The starting design is an antibody Fv modeled against a DUF5678 domain-containing protein from Tannerella serpentiformis.

Target: MRNRNIVEIRVAIRQYKNYWWACLFGKPDIEVTGPTEENVKSQIRDHLYEQQSLGQYPPKAVFEIMYVYRPPRLNH

Starting design: VH: EVKLQESGPGLVAPSQSLSITCTVSGFSLTKLGVNWVRQPPGKGLEWLGMIFTQGNTEYNSALKSRLSISKDNSKSQVFLKMNSLQTDDTARYYCARYIPEQIYFIMDYWGQGTSVTVSS VL: DIELTQSPASLAVSLGQRATISCRASKSLSSLGINLLFWYQQKPGQPPKLLIYLASNRASGVPDRFWGSGSGTDFTLNIHPVEEEDAATYYCQHNYTEEWTFGAGTKLEIK

A model of the two together, with the target as the first chain:
């Protein structure tokens, strides 16, 4: 496997009563919200690919994303 | 330079509504969200609520029925509305941005606050 | 919601001595080994200023004489040596839940 670059990414994720929240750590941090867990994960991946296309990561980087979950809080 | 500036009515009669505008500069409301916090004269700080970058809101549960937070990203403005004011709503009202910082929500910049007096 | 109890309500400390301010939470503020507890300084006529985040980390520009410690439910803010400009009210705050809470504050006076 030639020129494979594994880039480890940590993303905070939390379930609210009627939506999900996630944050990609960076400069600046990128906050997203969405109706489902997969929706916010998809938004995070889209941001990473955009950053890669802008040269912030190697063009051949393979992202390994660790989602750090918090337990659900009070429902509203 | 990051700045937050609150603008409100100063004096409001009991039972009326309060509207305060937080105007921000040096950052985008599409990238960082905002909290509202108040402080009655000589007393401590009370968190009122927040608005996330994509418009979701959370409120202080004791005040939720009277509060509304909204924003206009293109005008760089966040709005606080509070209904049914009483004299104990007299306070200095602050807006403060937060940095999400992987769930930590660090309030790093605050406005100077605007004084609101609820009096007949 | 989670209550934060600060003690003392006020204290007077001589220049150069140590001030210790306590914040006790009604429930643990630990999330995955991280304590979601913050300290703010507020001088008269000014908005609050962040001092300490996540119980023990100094915010940018905060001198080493300020430090936070504690975990779970019991937290302290220490100031040593106390200087004239430290006269202020200090608040703890948590954002462990979606409903954020401040402590009642501790007023520090310089003797």
């Amino acid at each position: 496997m030639r020129n494979r670059n594994i880039v480890e990414i940590r993303v905070a994720i939390r379930q609210y009563k009627n939506y999900w929240w996630a944050c990609l750590f960076g400069k600046p941090d990128i906050e997203v919200t969405g109706p489902t867990e997969e929706n916010v994960k998809s938004q995070i991946r889209d941001h990473l690919y955009e950053q890669q296309s802008l040269g912030q990561y190697p063009p051949k980087a393979v992202f390994e994303i660790m989602y750090v979950y918090r337990p659900p809080r009070l429902n509203h | 330079e990051v700045k937050l500036q609150e603008s409100g009515p100063g004096l409001v009669a009991p039972s009326q509504s309060l509207s305060i505008t937080c105007t921000v500069s040096g950052f985008s409301l599409t990238k960082l969200g905002v909290n509202w916090v108040r402080q009655p004269p000589g007393k401590g700080l009370e968190w009122l609520g927040m608005i996330f970058t994509q418009g979701n809101t959370e409120y202080n549960s004791a005040l939720k029925s009277r509060l509304s937070i909204s924003k206009d990203n293109s005008k760089s403005q966040v709005f606080l509305k509070m209904n049914s004011l009483q004299t104990d709503d007299t306070a200095r009202y602050y807006c403060a941005r937060y940095i999400p910082e992987q769930i930590y929500f660090i309030m790093d910049y605050w406005g100077q606050g605007t004084s609101v007096t609820v009096s007949s | 919601d989670i209550e934060l109890t600060q003690s003392p309500a006020s204290l007077a400390v001589s220049l150069g001595q140590r001030a210790t301010i306590s914040c006790r939470a009604s429930k643990s503020l630990s999330s995955l080994g991280i304590n979601l507890l913050f300290w703010y300084q507020q001088k008269p006529g000014q908005p609050p200023k962040l001092l300490i985040y996540l119980a023990s980390n100094r915010a940018s520009g905060v001198p080493d004489r300020f430090w936070g410690s504690g975990s779970g439910t019991d937290f302290t803010l220490n100031i040593h040596p106390v200087e004239e400009e430290d006269a202020a009210t200090y608040y703890c705050q948590h954002n462990y839940t979606e409903e954020w809470t401040f402590g009642a504050g501790t007023k520090l006076e310089i003797k």

Heavy- and light-chain residues carry the prefixes H: and L:, target residues have none, and numbering is sequential along each chain. All structures and effects described here come from prediction, with no binding measured.

CDR-H2 lies across the target's strands, where H:F52 packs against Y16, Y19, W21, E31 and T33. CDR-H3 reaches W21 and the loop around F25 and D29, while the light chain meets R14, R70 and R73. Each variant is built on the baseline, the best design so far.

## Variant 1: CDR-H2 and CDR-H3

Here H:F52I/H:N56D/H:Y98F is examined. Predicted binding is greatly diminished, and no reliable pose emerges. Isoleucine lacks the broad ring of H:F52, aspartate puts a charge where H:N56 hydrogen-bonds to T33, and phenylalanine lacks the hydroxyl that H:Y98 can offer E31. Any of these could be responsible.

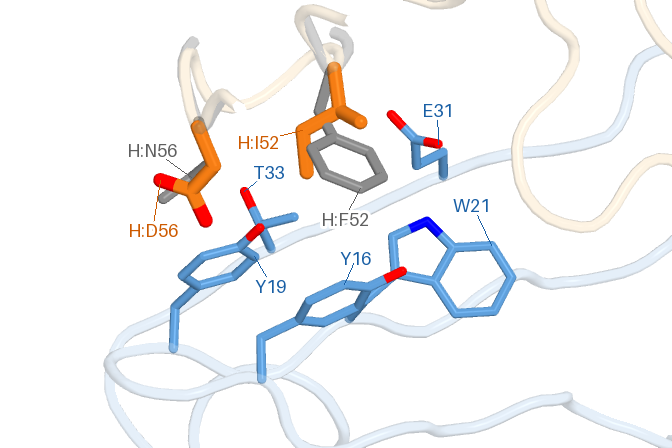
H:F52I and H:N56D are overlaid on the baseline pose near Y16, Y19, W21, E31 and T33, with old side chains gray, new ones orange and target residues blue. In every panel, a dashed line is a polar contact in that particular model; the description keeps to bonds found in a majority of the models.

## Variant 2: CDR-H2

Relative to the baseline, H:E58R sharply weakens the predicted association. H:E58 packs against Y16 and hydrogen-bonds to Y19, whereas the arginine variant has no dependable placement. Replacing an acceptor with a longer, positive donor probably suits this tyrosine pair poorly.

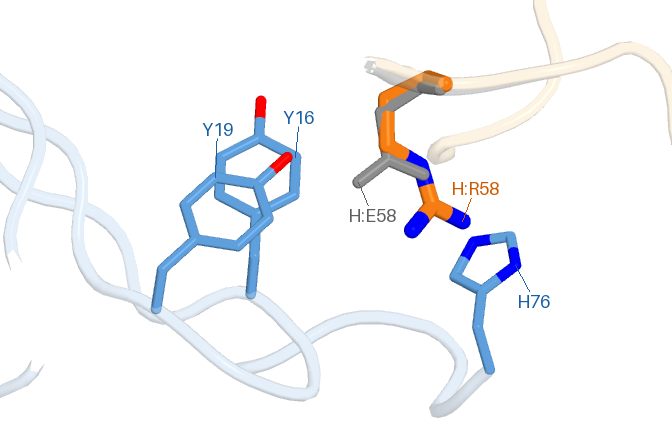
H:E58R is overlaid on the baseline pose beside Y16, Y19 and H76.

## Variant 3: CDR-H2 and CDR-H3

When H:N56H/H:Y98I/H:I99L is modeled, the complex is severely destabilized and its geometry becomes uncertain. H:I99 has no consistent contact to lose. The likelier causes are a bulkier ring where H:N56 fits against Y19 and T33, or the loss of the H:Y98 hydrogen bond to E31.

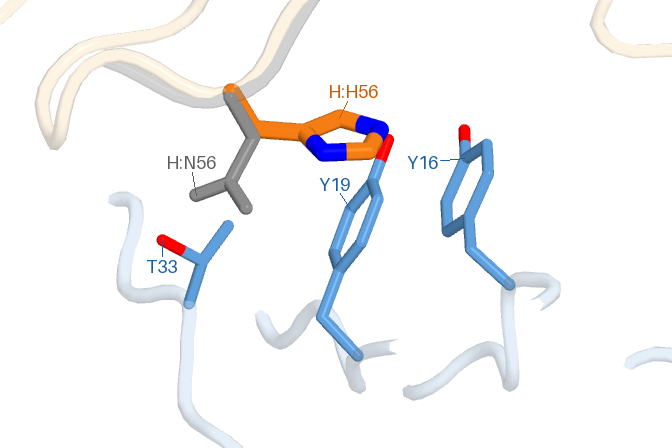
H:N56H is shown on the baseline pose with Y16, Y19 and T33.

## Variant 4: Three loops

The combination H:T57S/H:F105L/L:L32M neither helps nor hurts predicted binding appreciably. H:S57 only grazes Y19, as threonine does, and leucine takes over the packing of H:F105 against W21, suggesting that a ring is dispensable there. L:M32 makes firmer contact with V68, while H:I103 trades W21 and R70 for V68. The baseline is retained.

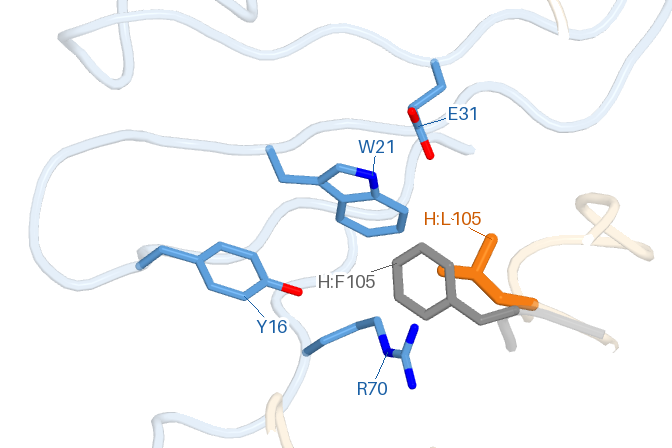
H:F105L is shown with Y16, W21, E31 and R70.

## Variant 5: CDR-L3

All told, the L:E98W variant is predicted to bind far more weakly. L:E98 forms a salt bridge with R73, hydrogen-bonds to H76 and packs against Y16. Tryptophan yields no credible pose, probably because a large neutral ring cannot replace a carboxylate in this basic patch.

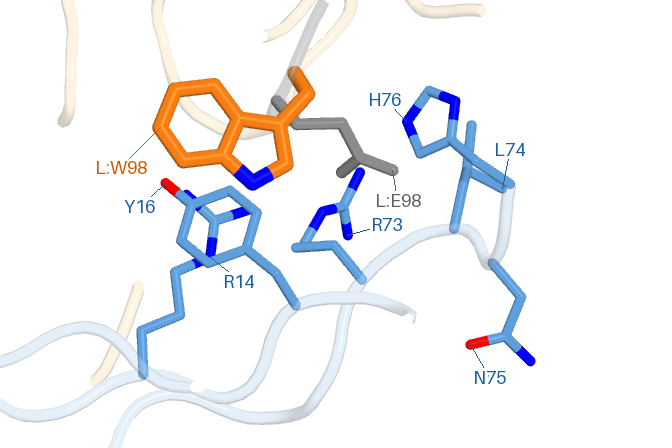
L:E98W is overlaid on the baseline pose among R14, Y16, R73, L74, N75 and H76.

## Variant 6: CDR-L1

Next, L:S31D is examined, and it enhances predicted binding. The serine's hydrogen bond to R70 becomes a salt bridge. Charge complementarity plausibly outweighs the accompanying loss of contact between H:I103 and A12. This variant becomes the baseline.

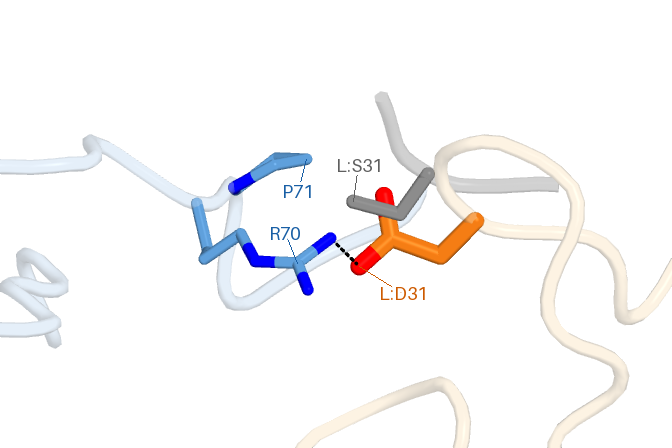
L:S31D is shown beside R70 and P71.

## Variant 7: CDR-L1

Compared with the baseline, L:I34L strengthens the modeled association. Neither side chain touches the target consistently, so local contacts do not explain the gain. The effect may be indirect: H:L32 and H:I99 now pack against P28, and H:K31 against D29, although H:I103 leaves W21. The change is kept.

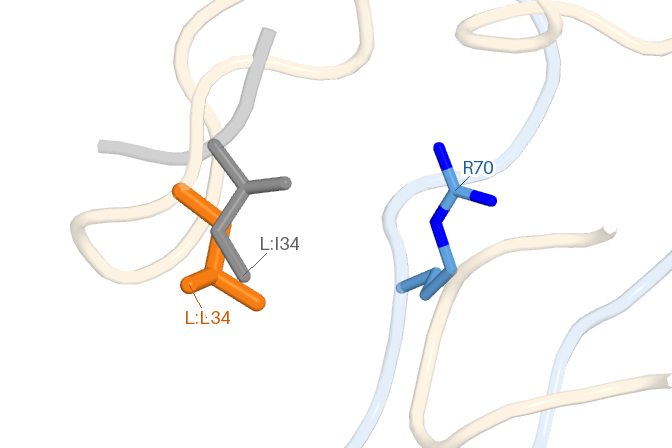
L:I34L is shown with R70.

## Variant 8: Three loops

When H:Y98L/L:D31T/L:Y96T is modeled, the complex is strongly destabilized and no trustworthy pose remains. The changes remove both the hydrogen-bonding group facing E31 and the charge paired with R70. L:Y96 now bonds to R70 through its backbone, which threonine could in principle preserve, so the other two changes are the more obvious suspects.

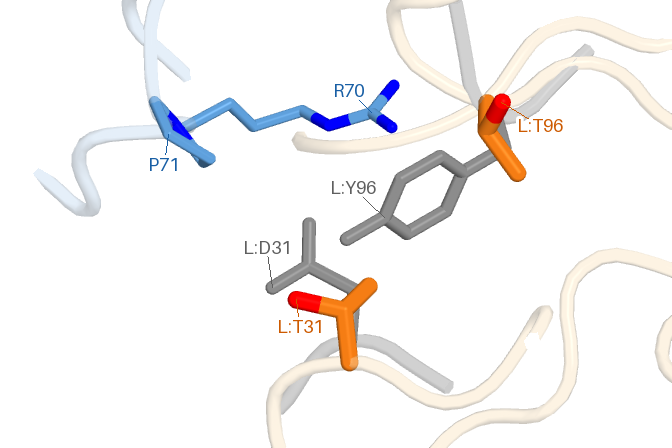
L:Y96T and L:D31T are overlaid on the baseline pose near R70 and P71.

## Variant 9: CDR-L3

Binding is evaluated for L:E98D, which makes little predicted difference. In this baseline the glutamate bridges both R14 and R73. The shorter aspartate loses R73 but keeps the R14 salt bridge and the Y16 packing. Together with variant 5, this suggests that an acid matters more than its exact reach. The baseline stands.

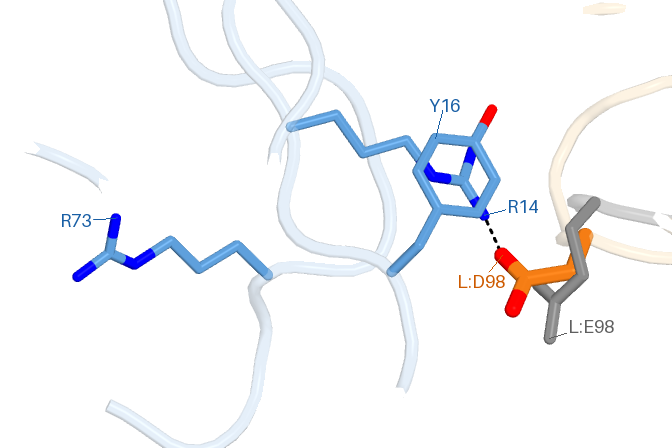
L:E98D is shown with R14, Y16 and R73.

## Variant 10: Three loops

Overall, H:F52H/L:D31N/L:Y96L is expected to bind much more weakly, and its placement is unreliable. Histidine puts a smaller, polar ring into the largely aromatic site of H:F52, and asparagine cannot form a salt bridge with R70. Leucine could still supply the backbone bond of L:Y96, but the three effects cannot be separated.

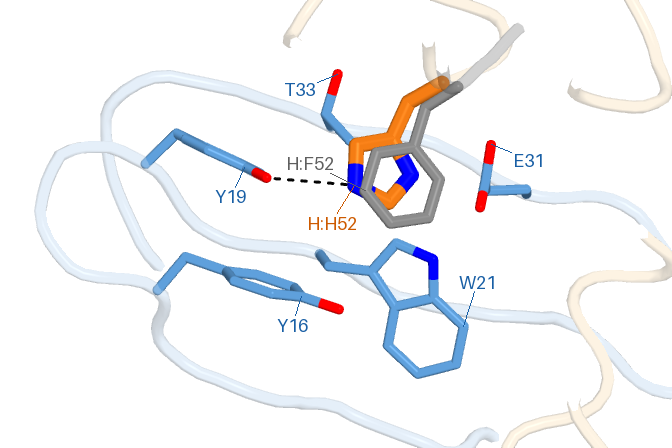
H:F52H is shown with Y16, Y19, W21, E31 and T33.

## Variant 11: Three loops

Here H:L32R/H:Q102G/L:E98D is examined. Predicted binding is enhanced. H:R32 keeps the leucine's packing against P28 and adds a salt bridge to D29. Glycine gives up the glutamine's packing against F25 and only brushes the target, while L:D98 pairs with R73 but not R14. Since L:E98D alone is neutral, the gain probably comes from one or both heavy-chain changes. All three are carried forward.

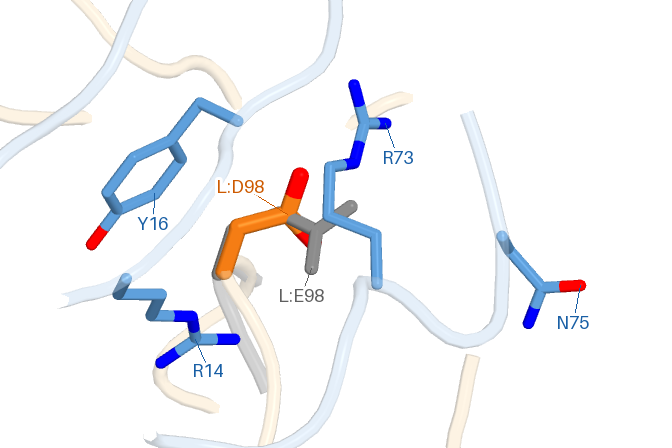
L:E98D is shown among R14, Y16, R73 and N75.

## Variant 12: CDR-H3

Relative to the baseline, H:P100W greatly weakens the predicted association. Tryptophan keeps the proline's contacts with W21, C23 and P28, adds I30 and E31, and hydrogen-bonds to the I30 backbone, while H:I99 loses P28. These mostly richer contacts do not explain the result. Proline may hold the loop in a useful shape, or the indole may be too bulky.

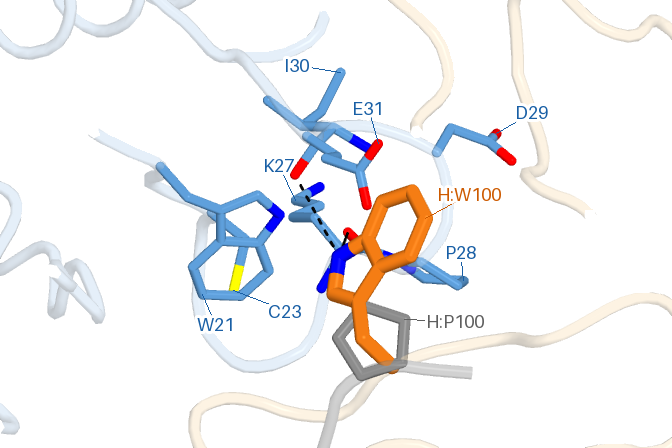
H:P100W is shown with W21, C23 and the stretch from K27 to E31.

## Variant 13: Three loops

When H:F52L/H:I103R/L:D98N is modeled, the complex is heavily destabilized, with no well-defined pose. Leucine removes the ring from the aromatic cluster, arginine puts a positive charge where H:I103 packs against R70, and asparagine removes the charge paired with R73. Each is a plausible cause.

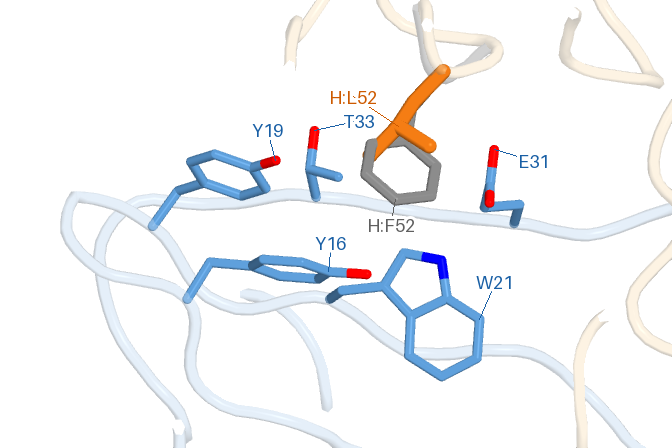
H:F52L is shown with Y16, Y19, W21, E31 and T33.

## Variant 14: Three loops

Evaluation of H:T57Y/H:G102I/L:L32Y shows that it hurts predicted binding. H:Y57 still only skims Y19. H:I102 packs against A12, F25 and V68, and L:Y32 against V68 and Y69, with a hydrogen bond to the Y69 backbone. However, H:K31 loses its contact with D29, H:R32 with P28, and H:F52 with T33. The added bulk may ease the heavy chain away from these sites.

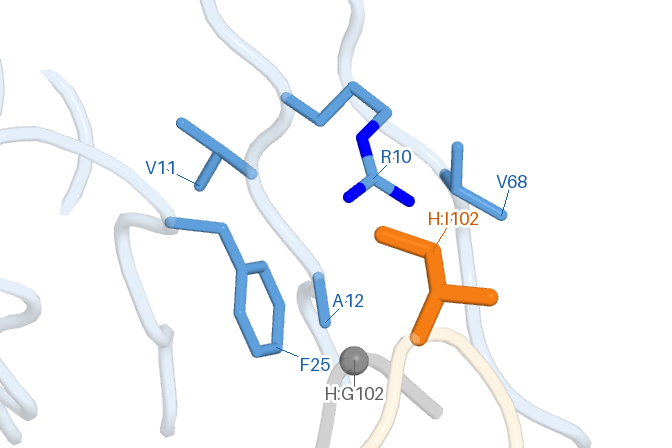
H:G102I is shown with R10, V11, A12, F25 and V68.

## Variant 15: CDR-H3

On balance, the H:I103L variant is predicted to bind about as well as the baseline. Leucine preserves the packing and backbone hydrogen bond to R70 and also reaches F25 and V68. Either aliphatic shape appears adequate, and isoleucine stays.

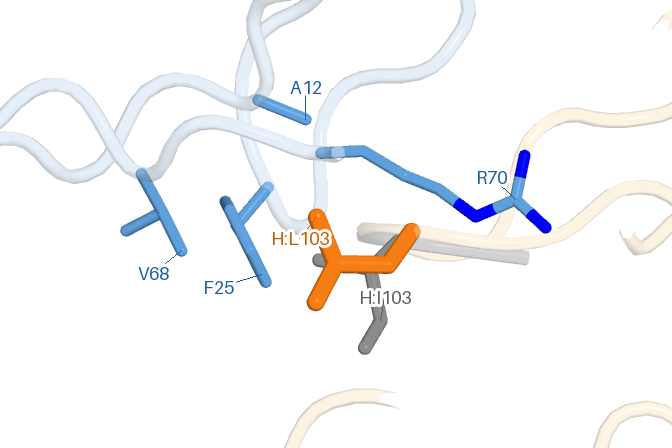
H:I103L is shown with A12, F25, V68 and R70.

## Variant 16: CDR-H3 and CDR-L3

Here H:F105M/L:Y96D/L:T97W is examined. Predicted binding is enhanced, and the pose shifts. H:M105 loses the phenylalanine's contact with W21. L:W97 packs there instead, leaving the threonine's partner L74, and its backbone bonds to R14 and Y16. L:D96 gives up the tyrosine's packing against P71 and L74, and its backbone bond moves from R70 to R14. Framework residue H:K64 gains H76, while packing around P28 is lost. The rearranged CDR-L3 may drive the gain, though no single change is isolated. All three are kept.

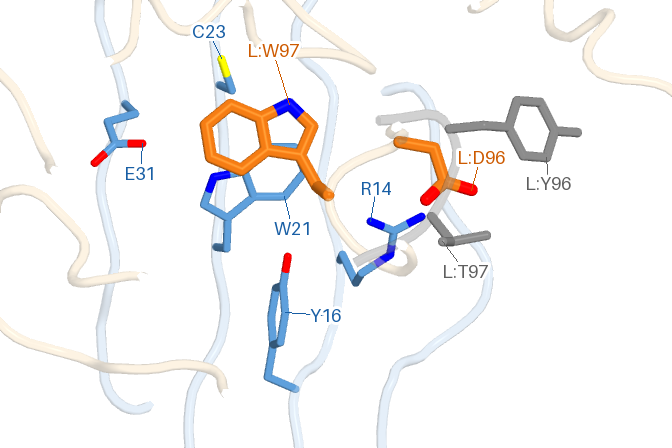
L:T97W and L:Y96D are shown with R14, Y16, W21, C23 and E31, with the previous binder overlaid on the new pose.

## What the predictions favor

Variant 16 is the best design overall, with a confidently modeled interface and much stronger predicted binding than the start. It carries H:L32R/H:Q102G/H:F105M and L:S31D/L:I34L/L:Y96D/L:T97W/L:E98D.

Final design: VH: EVKLQESGPGLVAPSQSLSITCTVSGFSLTKRGVNWVRQPPGKGLEWLGMIFTQGNTEYNSALKSRLSISKDNSKSQVFLKMNSLQTDDTARYYCARYIPEGIYMIMDYWGQGTSVTVSS VL: DIELTQSPASLAVSLGQRATISCRASKSLSDLGLNLLFWYQQKPGQPPKLLIYLASNRASGVPDRFWGSGSGTDFTLNIHPVEEEDAATYYCQHNDWDEWTFGAGTKLEIK

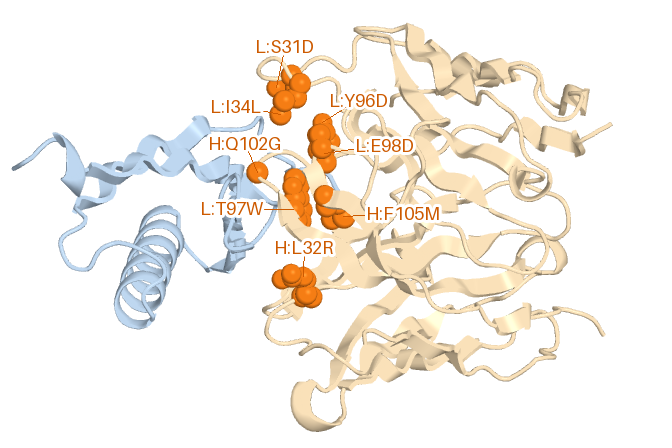
The final complex has the target in pale blue and the binder in pale orange, with side chains that differ from the start as orange spheres.

The predictions favor acids facing the target's arginines: aspartate at L:31 for R70, aspartate or glutamate at L:98 for R73, and glutamate at H:58, which meets both Y19 and R73 in the final pose. Across the interface, arginine at H:32 complements D29.

The aromatic patch of Y16, Y19 and W21 is served by H:F52 and L:W97, while H:T53, H:Q54, H:N56 and H:Y98 hydrogen-bond to E31 and T33. Every variant altering H:F52, H:N56 or H:Y98 fares much worse in the model, although always alongside other changes. The preferred CDR-H3 has proline at H:100, glycine at H:102, whose backbone bonds to L24, and isoleucine or leucine at H:103. Leucine is favored at L:34, apparently for indirect reasons.

The predictions argue against reversing the charge at H:58, removing the acids at L:31 and L:98, or placing tryptophan at H:100. Extra bulk is not worth adding merely because it touches more of the target.